Engineering an antibody Fv against a bacterial precorrin methylase

The surface that this antibody Fv covers on bacterial precorrin methylase spans two helices, a neighboring strand and the loops around them. It mixes charged side chains with small nonpolar patches and stretches of exposed backbone. All structures described here are models, and the changes in binding are estimates that no experiment has checked.

Target sequence: MIVEFGMGTSLRRGDYTEAAARAVRAALWRNSINLAEYMGVEKGDMRIEVRIACAKPEAVDVAELAGIFPYGQITFAVEKGGLDVERPEGVGKPMVMAQAALIVSLEVLQ

Starting Fv: VH: EVQLLESGGGLVQPGGSLRLSCAASGFTVSRYWMSWVRQAPGKGLEWVSSITAYFGDTYYADSVKGRFTISRDNSKNTLYLQMNSLRAEDTAVYYCARYVISVSSDKTYSDVWGQGTTVTVSS VL: QAVLTQPASLSASPGASASLTCTLRSGIRVGGYNIYWYQQKPGSPPQYLLRYYSDSDKQQGSGVPSRFSGSKDASANAGILLISGLQSEDEADYYCMIFFGTDAVFGGGTKLTVL

Modelled complex:
Amino acid sequence: MIVEFGMGTSLRRGDYTEAAARAVRAALWRNSINLAEYMGVEKGDMRIEVRIACAKPEAVDVAELAGIFPYGQITFAVEKGGLDVERPEGVGKPMVMAQAALIVSLEVLQ
Amino acid sequence: EVQLLESGGGLVQPGGSLRLSCAASGFTVSRYWMSWVRQAPGKGLEWVSSITAYFGDTYYADSVKGRFTISRDNSKNTLYLQMNSLRAEDTAVYYCARYVISVSSDKTYSDVWGQGTTVTVSS
Amino acid sequence: QAVLTQPASLSASPGASASLTCTLRSGIRVGGYNIYWYQQKPGSPPQYLLRYYSDSDKQQGSGVPSRFSGSKDASANAGILLISGLQSEDEADYYCMIFFGTDAVFGGGTKLTVL
């Protein structure tokens, strides 16, 4: 089991899915997660649990996030968190921050 | 509504090149896993190439590696397939597709396929 | 050594059920894969029907009637597409697909004839 963390933002667009995608990418690359090291198992065995925290969990489109991973069994859990910063004029979208945790493990086949 | 429209097919001699385009409307191409899938006359479906959501990692079938290049232009919301060193076995209808990848959502997603563009490689 | 094998053809009567199989090659196990199913009618692009991983992890395509369903037969190492209450409009080619590593791998297709 490997666990990695990342943070991502969407400062201009206020896009929660974009912030979450950036958080996932940071988690994949931050501590040199090498999915090729997991290529020693059959490609359908690998399980990836993606946990996202942001201010509006319901605004995250997990179907878009799934497209980041070309393989494996992927599950998502999106929960309340993040640290949004509102714009002072009341015009425009908040500056959005998301956090991600990637939990990579082997699934025991039946 | 979500639509994909392929273009750029045609007749080409072996060893030649073509660039296929896939114009998308109703969604942002860079947000989804996009693919090219081909179908030779009277044959089944064969995956050709994919590009991943957001970060644009690219993957190719062994039959086209080194000859084909998938890309996208986000300003035009368009997917491309550059085909070089074409062979007779590349003759097919080429479809552009957005796959349903979600494993955690019960929302009614559909993959999206274009109508296809025909490539004929013949002397 | 095709990754996915489908029978070339299958016939069934209107109102009956058809069970279309998608067998994975030796060395890979159906239990670890999402099995995707597509319908294709002559002159048209393929249309997504459904995905099946398990009874608790599956998805019906938009507008696809509930008489289309997926399952797995672990002893046969196969994904199954069941079409119940066959209608003449179900006459089509049916493809299974899995993501095998970074590849999207299709079966050879089954032509379903409704007589």
């Amino acid at each position: 089991m490997i666990v990695e963390f990342g943070m991502g933002t969407s400062l201009r667009r206020g896009d929660y899915t974009e912030a979450a995608a950036r958080a996932v990418r940071a988690a994949l690359w931050r501590n040199s997660i090498n999915l090729a090291e997991y290529m020693g198992v059959e490609k359908g065995d690998m399980r990836i649990e993606v946990r996202i925290a942001c201010a509006k969990p319901e605004a995250v489109d997990v179907a878009e996030l799934a497209g980041i991973f070309p393989y494996g069994q992927i599950t998502f859990a999106v929960e309340k968190g993040g640290l949004d910063v509102e714009r002072p004029e009341g015009v425009g979208k908040p500056m959005v921050m998301a956090q991600a945790a990637l939990i990579v493990s082997l699934e025991v086949l039946q | 509504e979500v639509q994909l429209l392929e273009s750029g097919g045609g007749l080409v001699q072996p060893g030649g090149s073509l660039r296929l385009s896939c114009a998308a409307s109703g969604f942002t191409v860079s947000r989804y896993w996009m693919s090219w899938v081909r179908q030779a006359p009277g044959k089944g479906l064969e995956w050709v190439s994919s590009i991943t959501a957001y970060f644009g990692d690219t993957y190719y079938a062994d039959s086209v590696k080194g000859r084909f290049t998938i890309s996208r232009d986000n300003s035009k919301n368009t997917l491309y397939l550059q085909m070089n060193s074409l062979r007779a076995e590349d003759t097919a209808v080429y479809y552009c597709a957005r796959y349903v990848i979600s494993v955690s959502s019960d929302k009614t997603y559909s993959d999206v396929w274009g109508q296809g563009t025909t490539v004929t490689v013949s002397s | 050594q095709a990754v996915l094998t489908q029978p070339a053809s299958l016939s069934a009567s209107p109102g009956a059920s058809a069970s279309l199989t998608c067998t994975l090659r030796s060395g890979i196990r159906v239990g670890g894969y999402n099995i995707y199913w597509y319908q294709q009618k002559p002159g048209s692009p393929p249309q997504y029907l459904l995905r099946y991983y398990s009874d608790s992890d599956k998805q019906q395509g938009s507008g696809v009637p509930s008489r289309f369903s997926g399952s797995k037969d672990a002893s046969a190492n196969a994904g199954i597409l069941l079409i119940s209450g066959l209608q003449s409009e179900d006459e089509a080619d049916y493809y299974c697909m899995i993501f095998f590593g970074t590849d999207a791998v299709f079966g050879g297709g089954t032509k379903l004839t409704v007589l």

Residues are numbered sequentially along each chain, not by an antibody scheme. Binder residues carry the label VH or VL, and unlabeled residues belong to the target. Each trial mutates the template, the best design so far, which at first is the starting Fv.

In trial 1, VH Y54L is predicted to bind far worse. In the template, VH Tyr54 of CDR-H2 lies across both helices, touching Glu18, Ala21, Glu64 and Ile68 and hydrogen bonding to Glu64. The leucine variant cannot be placed reliably on the target, so its contacts are unknown. A shorter, branched side chain probably cannot cover the surface that a flat ring spans. The tyrosine stays.

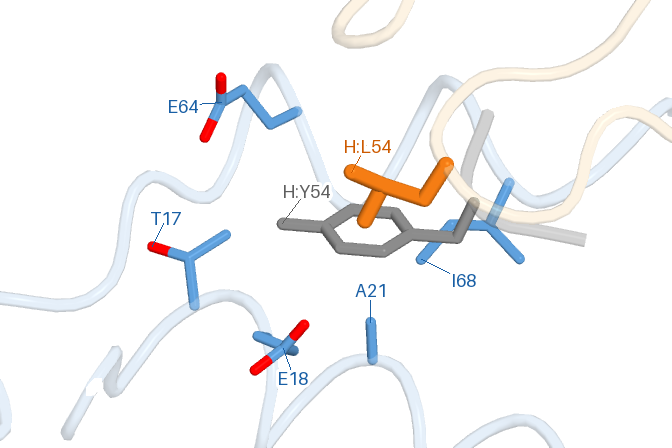
VH Y54L beside Thr17, Glu18, Ala21, Glu64 and Ile68, with the old side chain in gray, the new one in orange and target residues in blue. Throughout, dashed lines are the polar contacts of just the one model drawn; the description keeps to bonds found in a majority of the models.

Trial 2, VH Y32R, is strongly favored by the calculation. This CDR-H1 residue rests against Glu64 both before and after, so the contacts alone do not explain the gain. A positive side chain may suit the acidic neighborhood better than a neutral ring, although no salt bridge appears. The variant becomes the template.

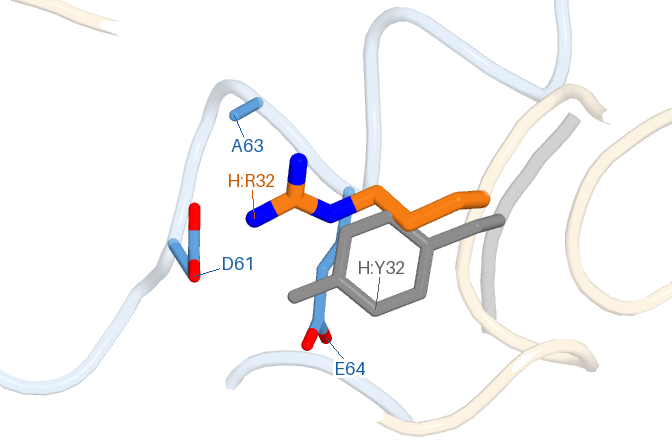
VH Y32R with target residues Asp61, Ala63 and Glu64.

With VH F55V in trial 3, computed binding goes down sharply. VH Phe55 reaches Ala21, Arg25 and Ile68, whereas valine reaches only Arg25. Its CDR-H2 neighbors suffer too: VH Tyr54 loses Glu18, and VH Asp57 loses its salt bridge to Arg25. The large ring appears both to bridge the helices and to seat the rest of the loop, and it is retained.

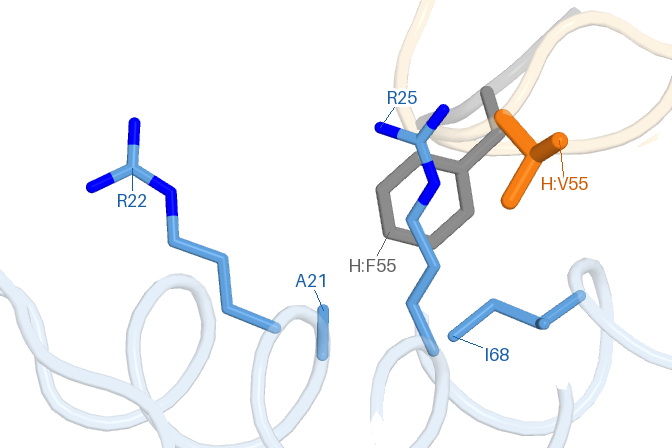
VH F55V with target residues Ala21, Arg22, Arg25 and Ile68.

Trial 4 combines VH D57W with VL I28R/Y53H and is computed to be unfavorable. VH Trp57 trades the salt bridge with Arg25 for nonpolar contact with Leu28. VL Arg28 gives up the contact that isoleucine makes with Glu42. VL His53 still touches Gln73 and now hydrogen bonds to it, but lacks the tyrosine's hydrogen bonds to Arg47 and Glu107. Elsewhere, VL Asn34 loses its bond to Gln73 and VH Tyr54 parts from Glu18. The net loss of polar pairings is a plausible cause, but no single mutation can be blamed, and none is kept.

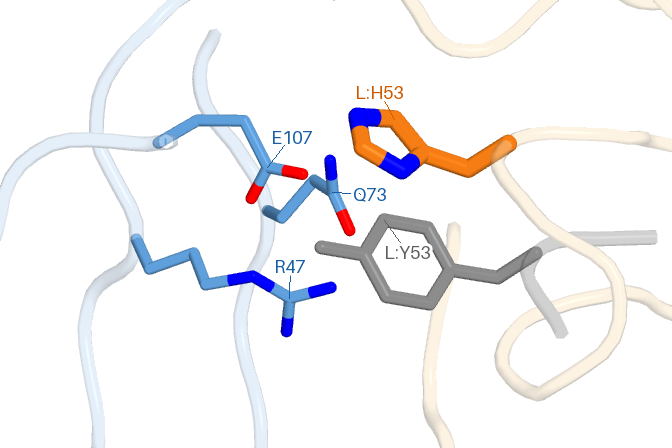
VL Y53H with target residues Arg47, Gln73 and Glu107.

In trial 5, VL G31K leaves predicted binding about the same. The CDR-L1 glycine only grazes Glu107, while lysine extends to hydrogen bond with the backbone of Val108. Meanwhile VL Thr102 loses contact with Pro70. The changes may offset each other, or a bond from so flexible a side chain may be worth little. The template stands.

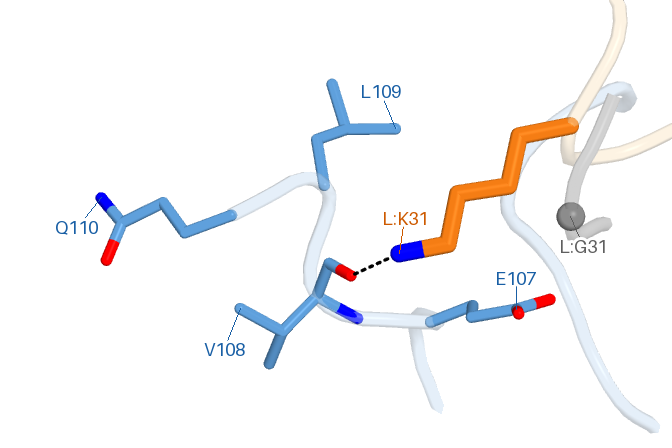
VL G31K with target residues Glu107, Val108, Leu109 and Gln110.

Trial 6, VL D57T, is neutral in the calculation and is not adopted. The CDR-L2 aspartate makes only marginal contact with Arg47, and threonine finds no lasting partner. Mere proximity to an opposite charge seems to contribute little here.

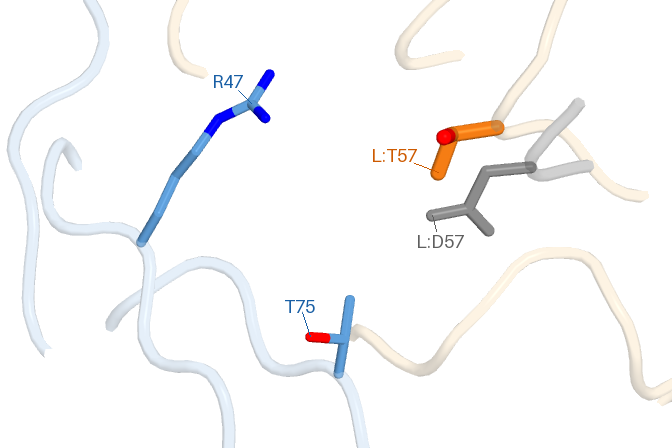
VL D57T with target residues Arg47 and Thr75.

Trial 7 joins VH Y54K to VL D57H/T102Y, and the result is much less likely to bind, by the model. In the template, VH Tyr54 covers the helices, VL Asp57 brushes Arg47, and VL Thr102 lies against Pro70 with a hydrogen bond between their backbones. The variant has no dependable bound arrangement to compare. Removal of the ring at VH position 54 is a reasonable suspect, given trial 1, but the VL mutations may also contribute. All three are discarded.

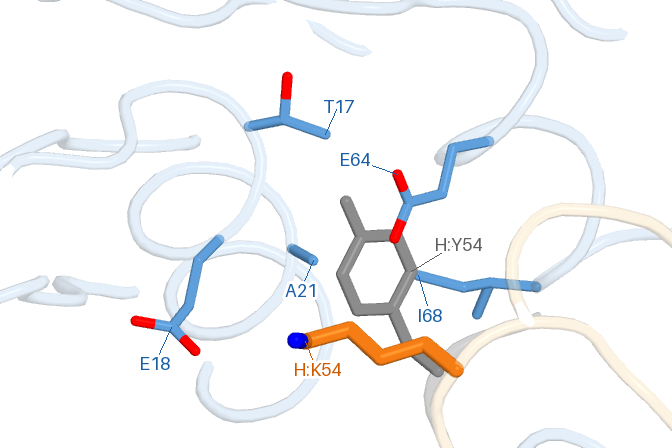
VH Y54K with target residues Thr17, Glu18, Ala21, Glu64 and Ile68.

In trial 8, VH V103L makes no appreciable difference to computed binding. The CDR-H3 valine skims Ala63 and Ala66, and the longer leucine settles against Ala66 and Phe76. VH Phe55 also picks up Arg22 and VH Ser104 picks up Thr75, while VL Thr102 loses Pro70. Added contact does not always bring a predicted gain, and valine remains.

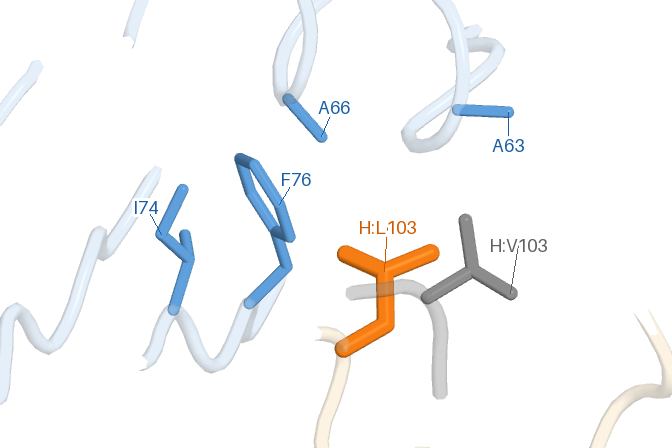
VH V103L with target residues Ala63, Ala66, Ile74 and Phe76.

Trial 9, VL F100Q, is predicted to bind about as well as the template. The CDR-L3 phenylalanine leans on Lys43, and glutamine makes no persistent contact, which suggests that the ring's contact with Lys43 is dispensable. The mutation is set aside.

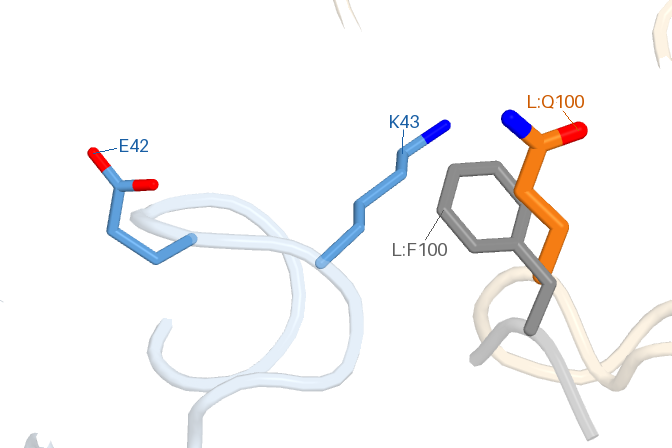
VL F100Q with target residues Glu42 and Lys43.

VL G101A, in trial 10, is neither favored nor disfavored by the calculation. Glycine sits at the fringe of Lys43, Pro70 and Tyr71, and alanine touches the latter two just as lightly. The added methyl group seems to fit without burying useful surface, so the template is unchanged.

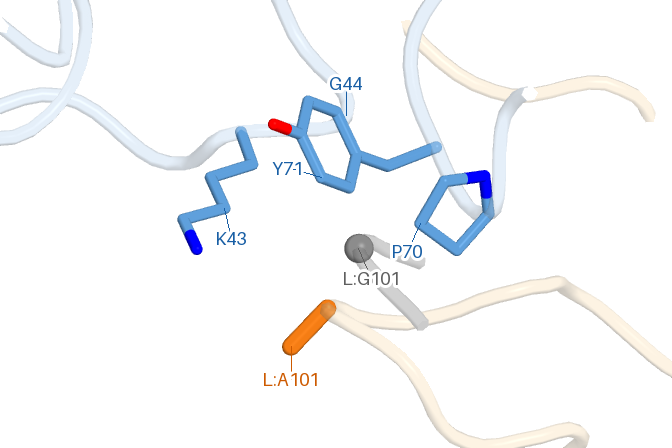
VL G101A with target residues Lys43, Gly44, Pro70 and Tyr71.

Trial 11 places a larger side chain at the same site, VL G101I, and computed binding holds level. Isoleucine makes the same glancing contacts as glycine, while VL Thr102 slips off Pro70. There appears to be room here but no pocket to fill, and the mutation is dropped.

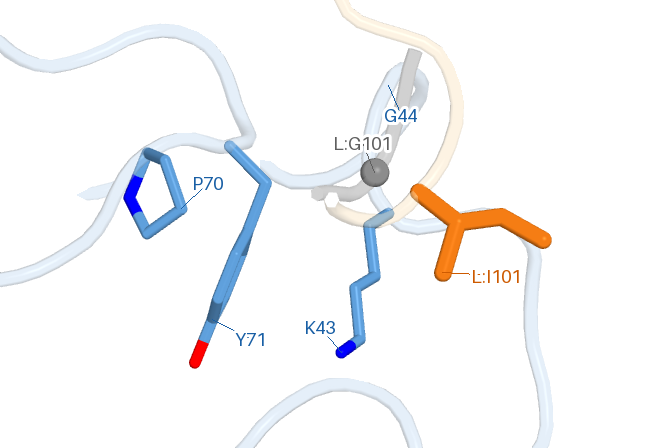
VL G101I with target residues Lys43, Gly44, Pro70 and Tyr71.

In trial 12, VL F100Y is computed to be neutral. The ring exchanges its contact with Lys43 for a faint one with Glu42, and VL Thr102 again loses Pro70. The new hydroxyl finds no hydrogen bond on the target, and the template keeps phenylalanine.

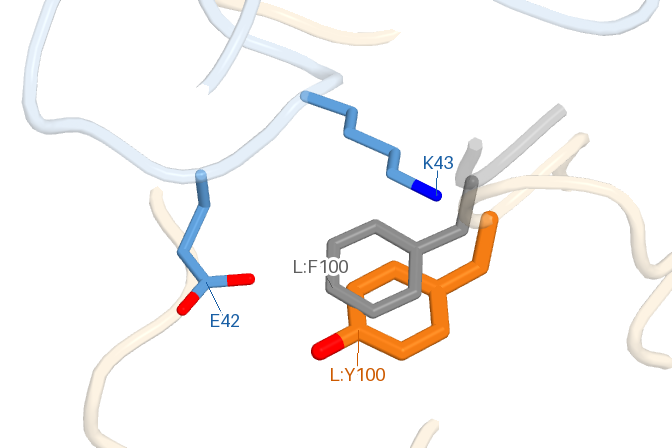
VL F100Y with target residues Glu42 and Lys43.

Trial 13, VL G101F, is about as likely to bind as the template, by the model, and is not carried forward. The ring grazes Met39 in place of Lys43 and stays only loosely in touch with Pro70 and Tyr71. On this template, the position seems indifferent to side chain size.

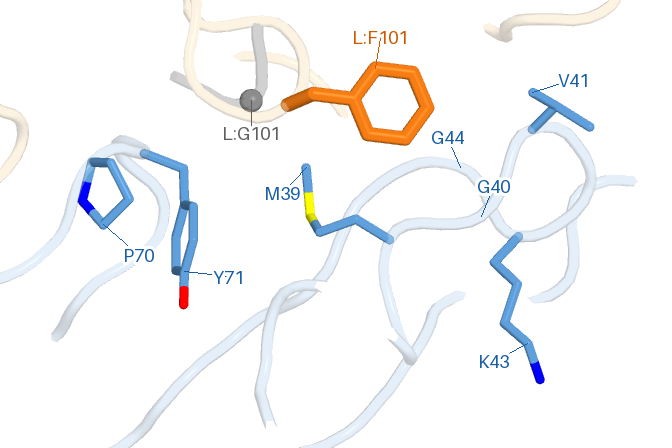
VL G101F with nearby target residues, including Met39, Lys43, Pro70 and Tyr71.

With VH W33K in trial 14, computed binding goes up. The CDR-H1 tryptophan rests on Gly67 and Pro70. Lysine keeps the contact with Gly67 and adds a hydrogen bond to the backbone of Pro70, in the loop just beyond the helix. An exposed carbonyl is a natural partner for an ammonium group, which may be why a slender donor does better than the bulky indole. This variant becomes the template.

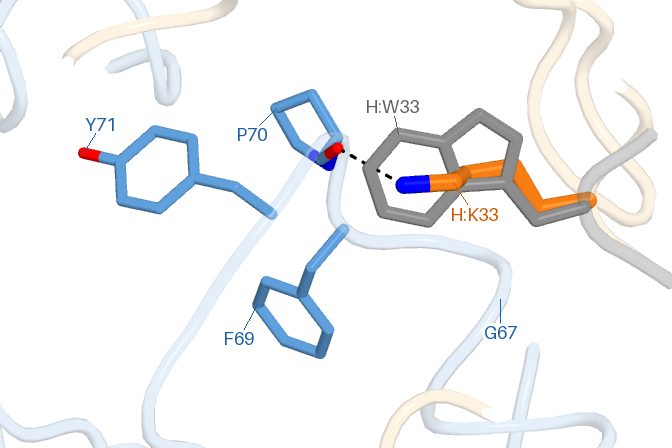
VH W33K with target residues Gly67, Phe69, Pro70 and Tyr71.

Trial 15 combines VH Y54F/D111E with VL F100Y and is predicted to bind better. VH Phe54 stays against Ala21, Glu64 and Ile68, while giving up Thr17, Glu18 and the hydrogen bond to Glu64. The ring therefore seems to matter more than the hydroxyl. Neither acid at VH position 111 has a lasting target contact. VL Phe100 has none in this template either, but tyrosine there reaches Val41.

Nearby, the backbone of VL Gly101 gains a hydrogen bond to Tyr71, and VL Tyr53 switches its hydrogen bond from Glu107 to Arg47. VL F100Y alone is neutral on the earlier template, but that does not fix its role here, and the gain cannot be assigned to one mutation. All three enter the template.

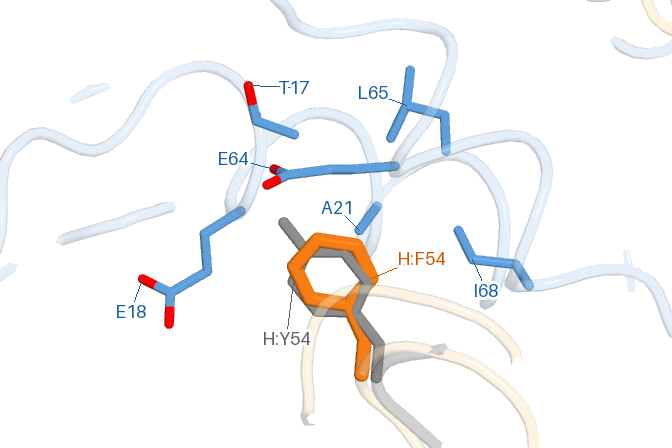
VH Y54F with target residues Thr17, Glu18, Ala21, Glu64, Leu65 and Ile68.

In trial 16, VL Y33Q leaves computed binding essentially unchanged. The CDR-L1 tyrosine lies over Gly44, whereas glutamine has no stable partner, and the backbone of VL Asn34 loses its hydrogen bond to Asp45. These loop contacts apparently carry little weight. The template keeps tyrosine.

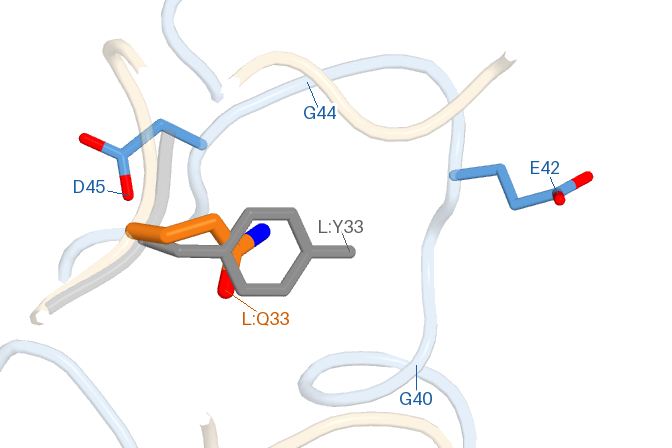
VL Y33Q with target residues Gly40, Glu42, Gly44 and Asp45.

Trial 17, VH R32K/F54Y with VL G101F, is strongly disfavored by the calculation. VH Lys32 keeps the arginine's contact with Glu64 but not with Ala63. VH Tyr54 regains Glu18 and hydrogen bonds to Glu64 instead of lying against it. VL Phe101 touches Val41 but lacks the glycine's backbone hydrogen bond to Tyr71.

The changes spread further: VL Phe99 leaves Tyr71, and VH Ser102 and VH Ser104 lose their backbone pairing with Ile74 on the target strand. This loosening of both CDR3 loops may account for the large drop, though its source is not isolated. The tolerance for VL G101F in trial 13 need not extend to a template in which the glycine makes a hydrogen bond. The mutations are rejected.

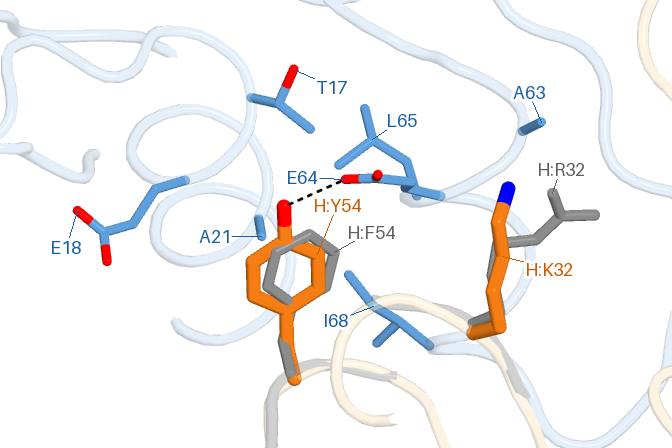
VH R32K/F54Y with nearby target residues, including Glu18, Ala21, Ala63, Glu64 and Ile68.

The best design is the template from trial 15, which carries VH Y32R/W33K/Y54F/D111E and VL F100Y. It is predicted to bind far better than the starting Fv, and its interface is modeled with confidence.

Final Fv: VH: EVQLLESGGGLVQPGGSLRLSCAASGFTVSRRKMSWVRQAPGKGLEWVSSITAFFGDTYYADSVKGRFTISRDNSKNTLYLQMNSLRAEDTAVYYCARYVISVSSDKTYSEVWGQGTTVTVSS VL: QAVLTQPASLSASPGASASLTCTLRSGIRVGGYNIYWYQQKPGSPPQYLLRYYSDSDKQQGSGVPSRFSGSKDASANAGILLISGLQSEDEADYYCMIFYGTDAVFGGGTKLTVL

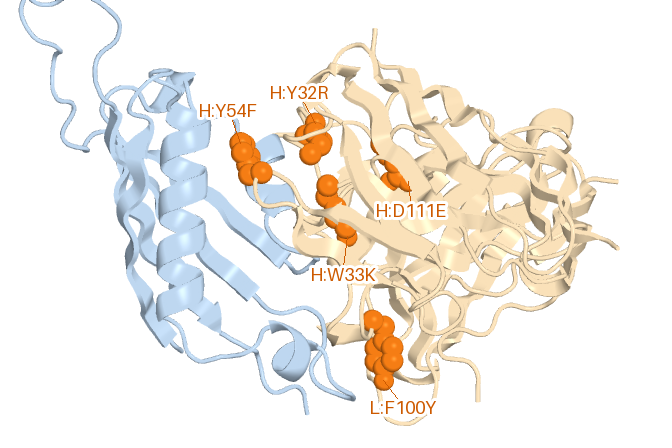
The whole final complex, with the target in pale blue, the binder in pale orange and the side chains that differ from the start as orange spheres.

The predictions favor a binder that holds the two helices through CDR-H1 and CDR-H2. Aromatic rings at VH positions 54 and 55 cover Ala21 and Ile68, and a hydroxyl on the first is not required. Positive side chains suit CDR-H1: VH Arg31 pairs with Asp15 and Glu64, VH Arg32 lies against Ala63 and Glu64, and VH Lys33 donates a hydrogen bond to the Pro70 backbone. The last two are the only gains traced to single mutations.

The favored model also keeps VH Asp57 paired with Arg25, VL Tyr53 bonded to Arg47, the CDR-H3 backbone aligned with Ile74 and CDR-L3 against Tyr71, although the evidence for these comes from variants in which several things change together. Single mutations at VL positions 31, 33, 57, 100 and 101 and VH position 103 make little predicted difference. The calculations argue most clearly against replacing either CDR-H2 ring with a smaller aliphatic side chain, and against combinations that give up salt bridges or backbone hydrogen bonds for new peripheral contacts.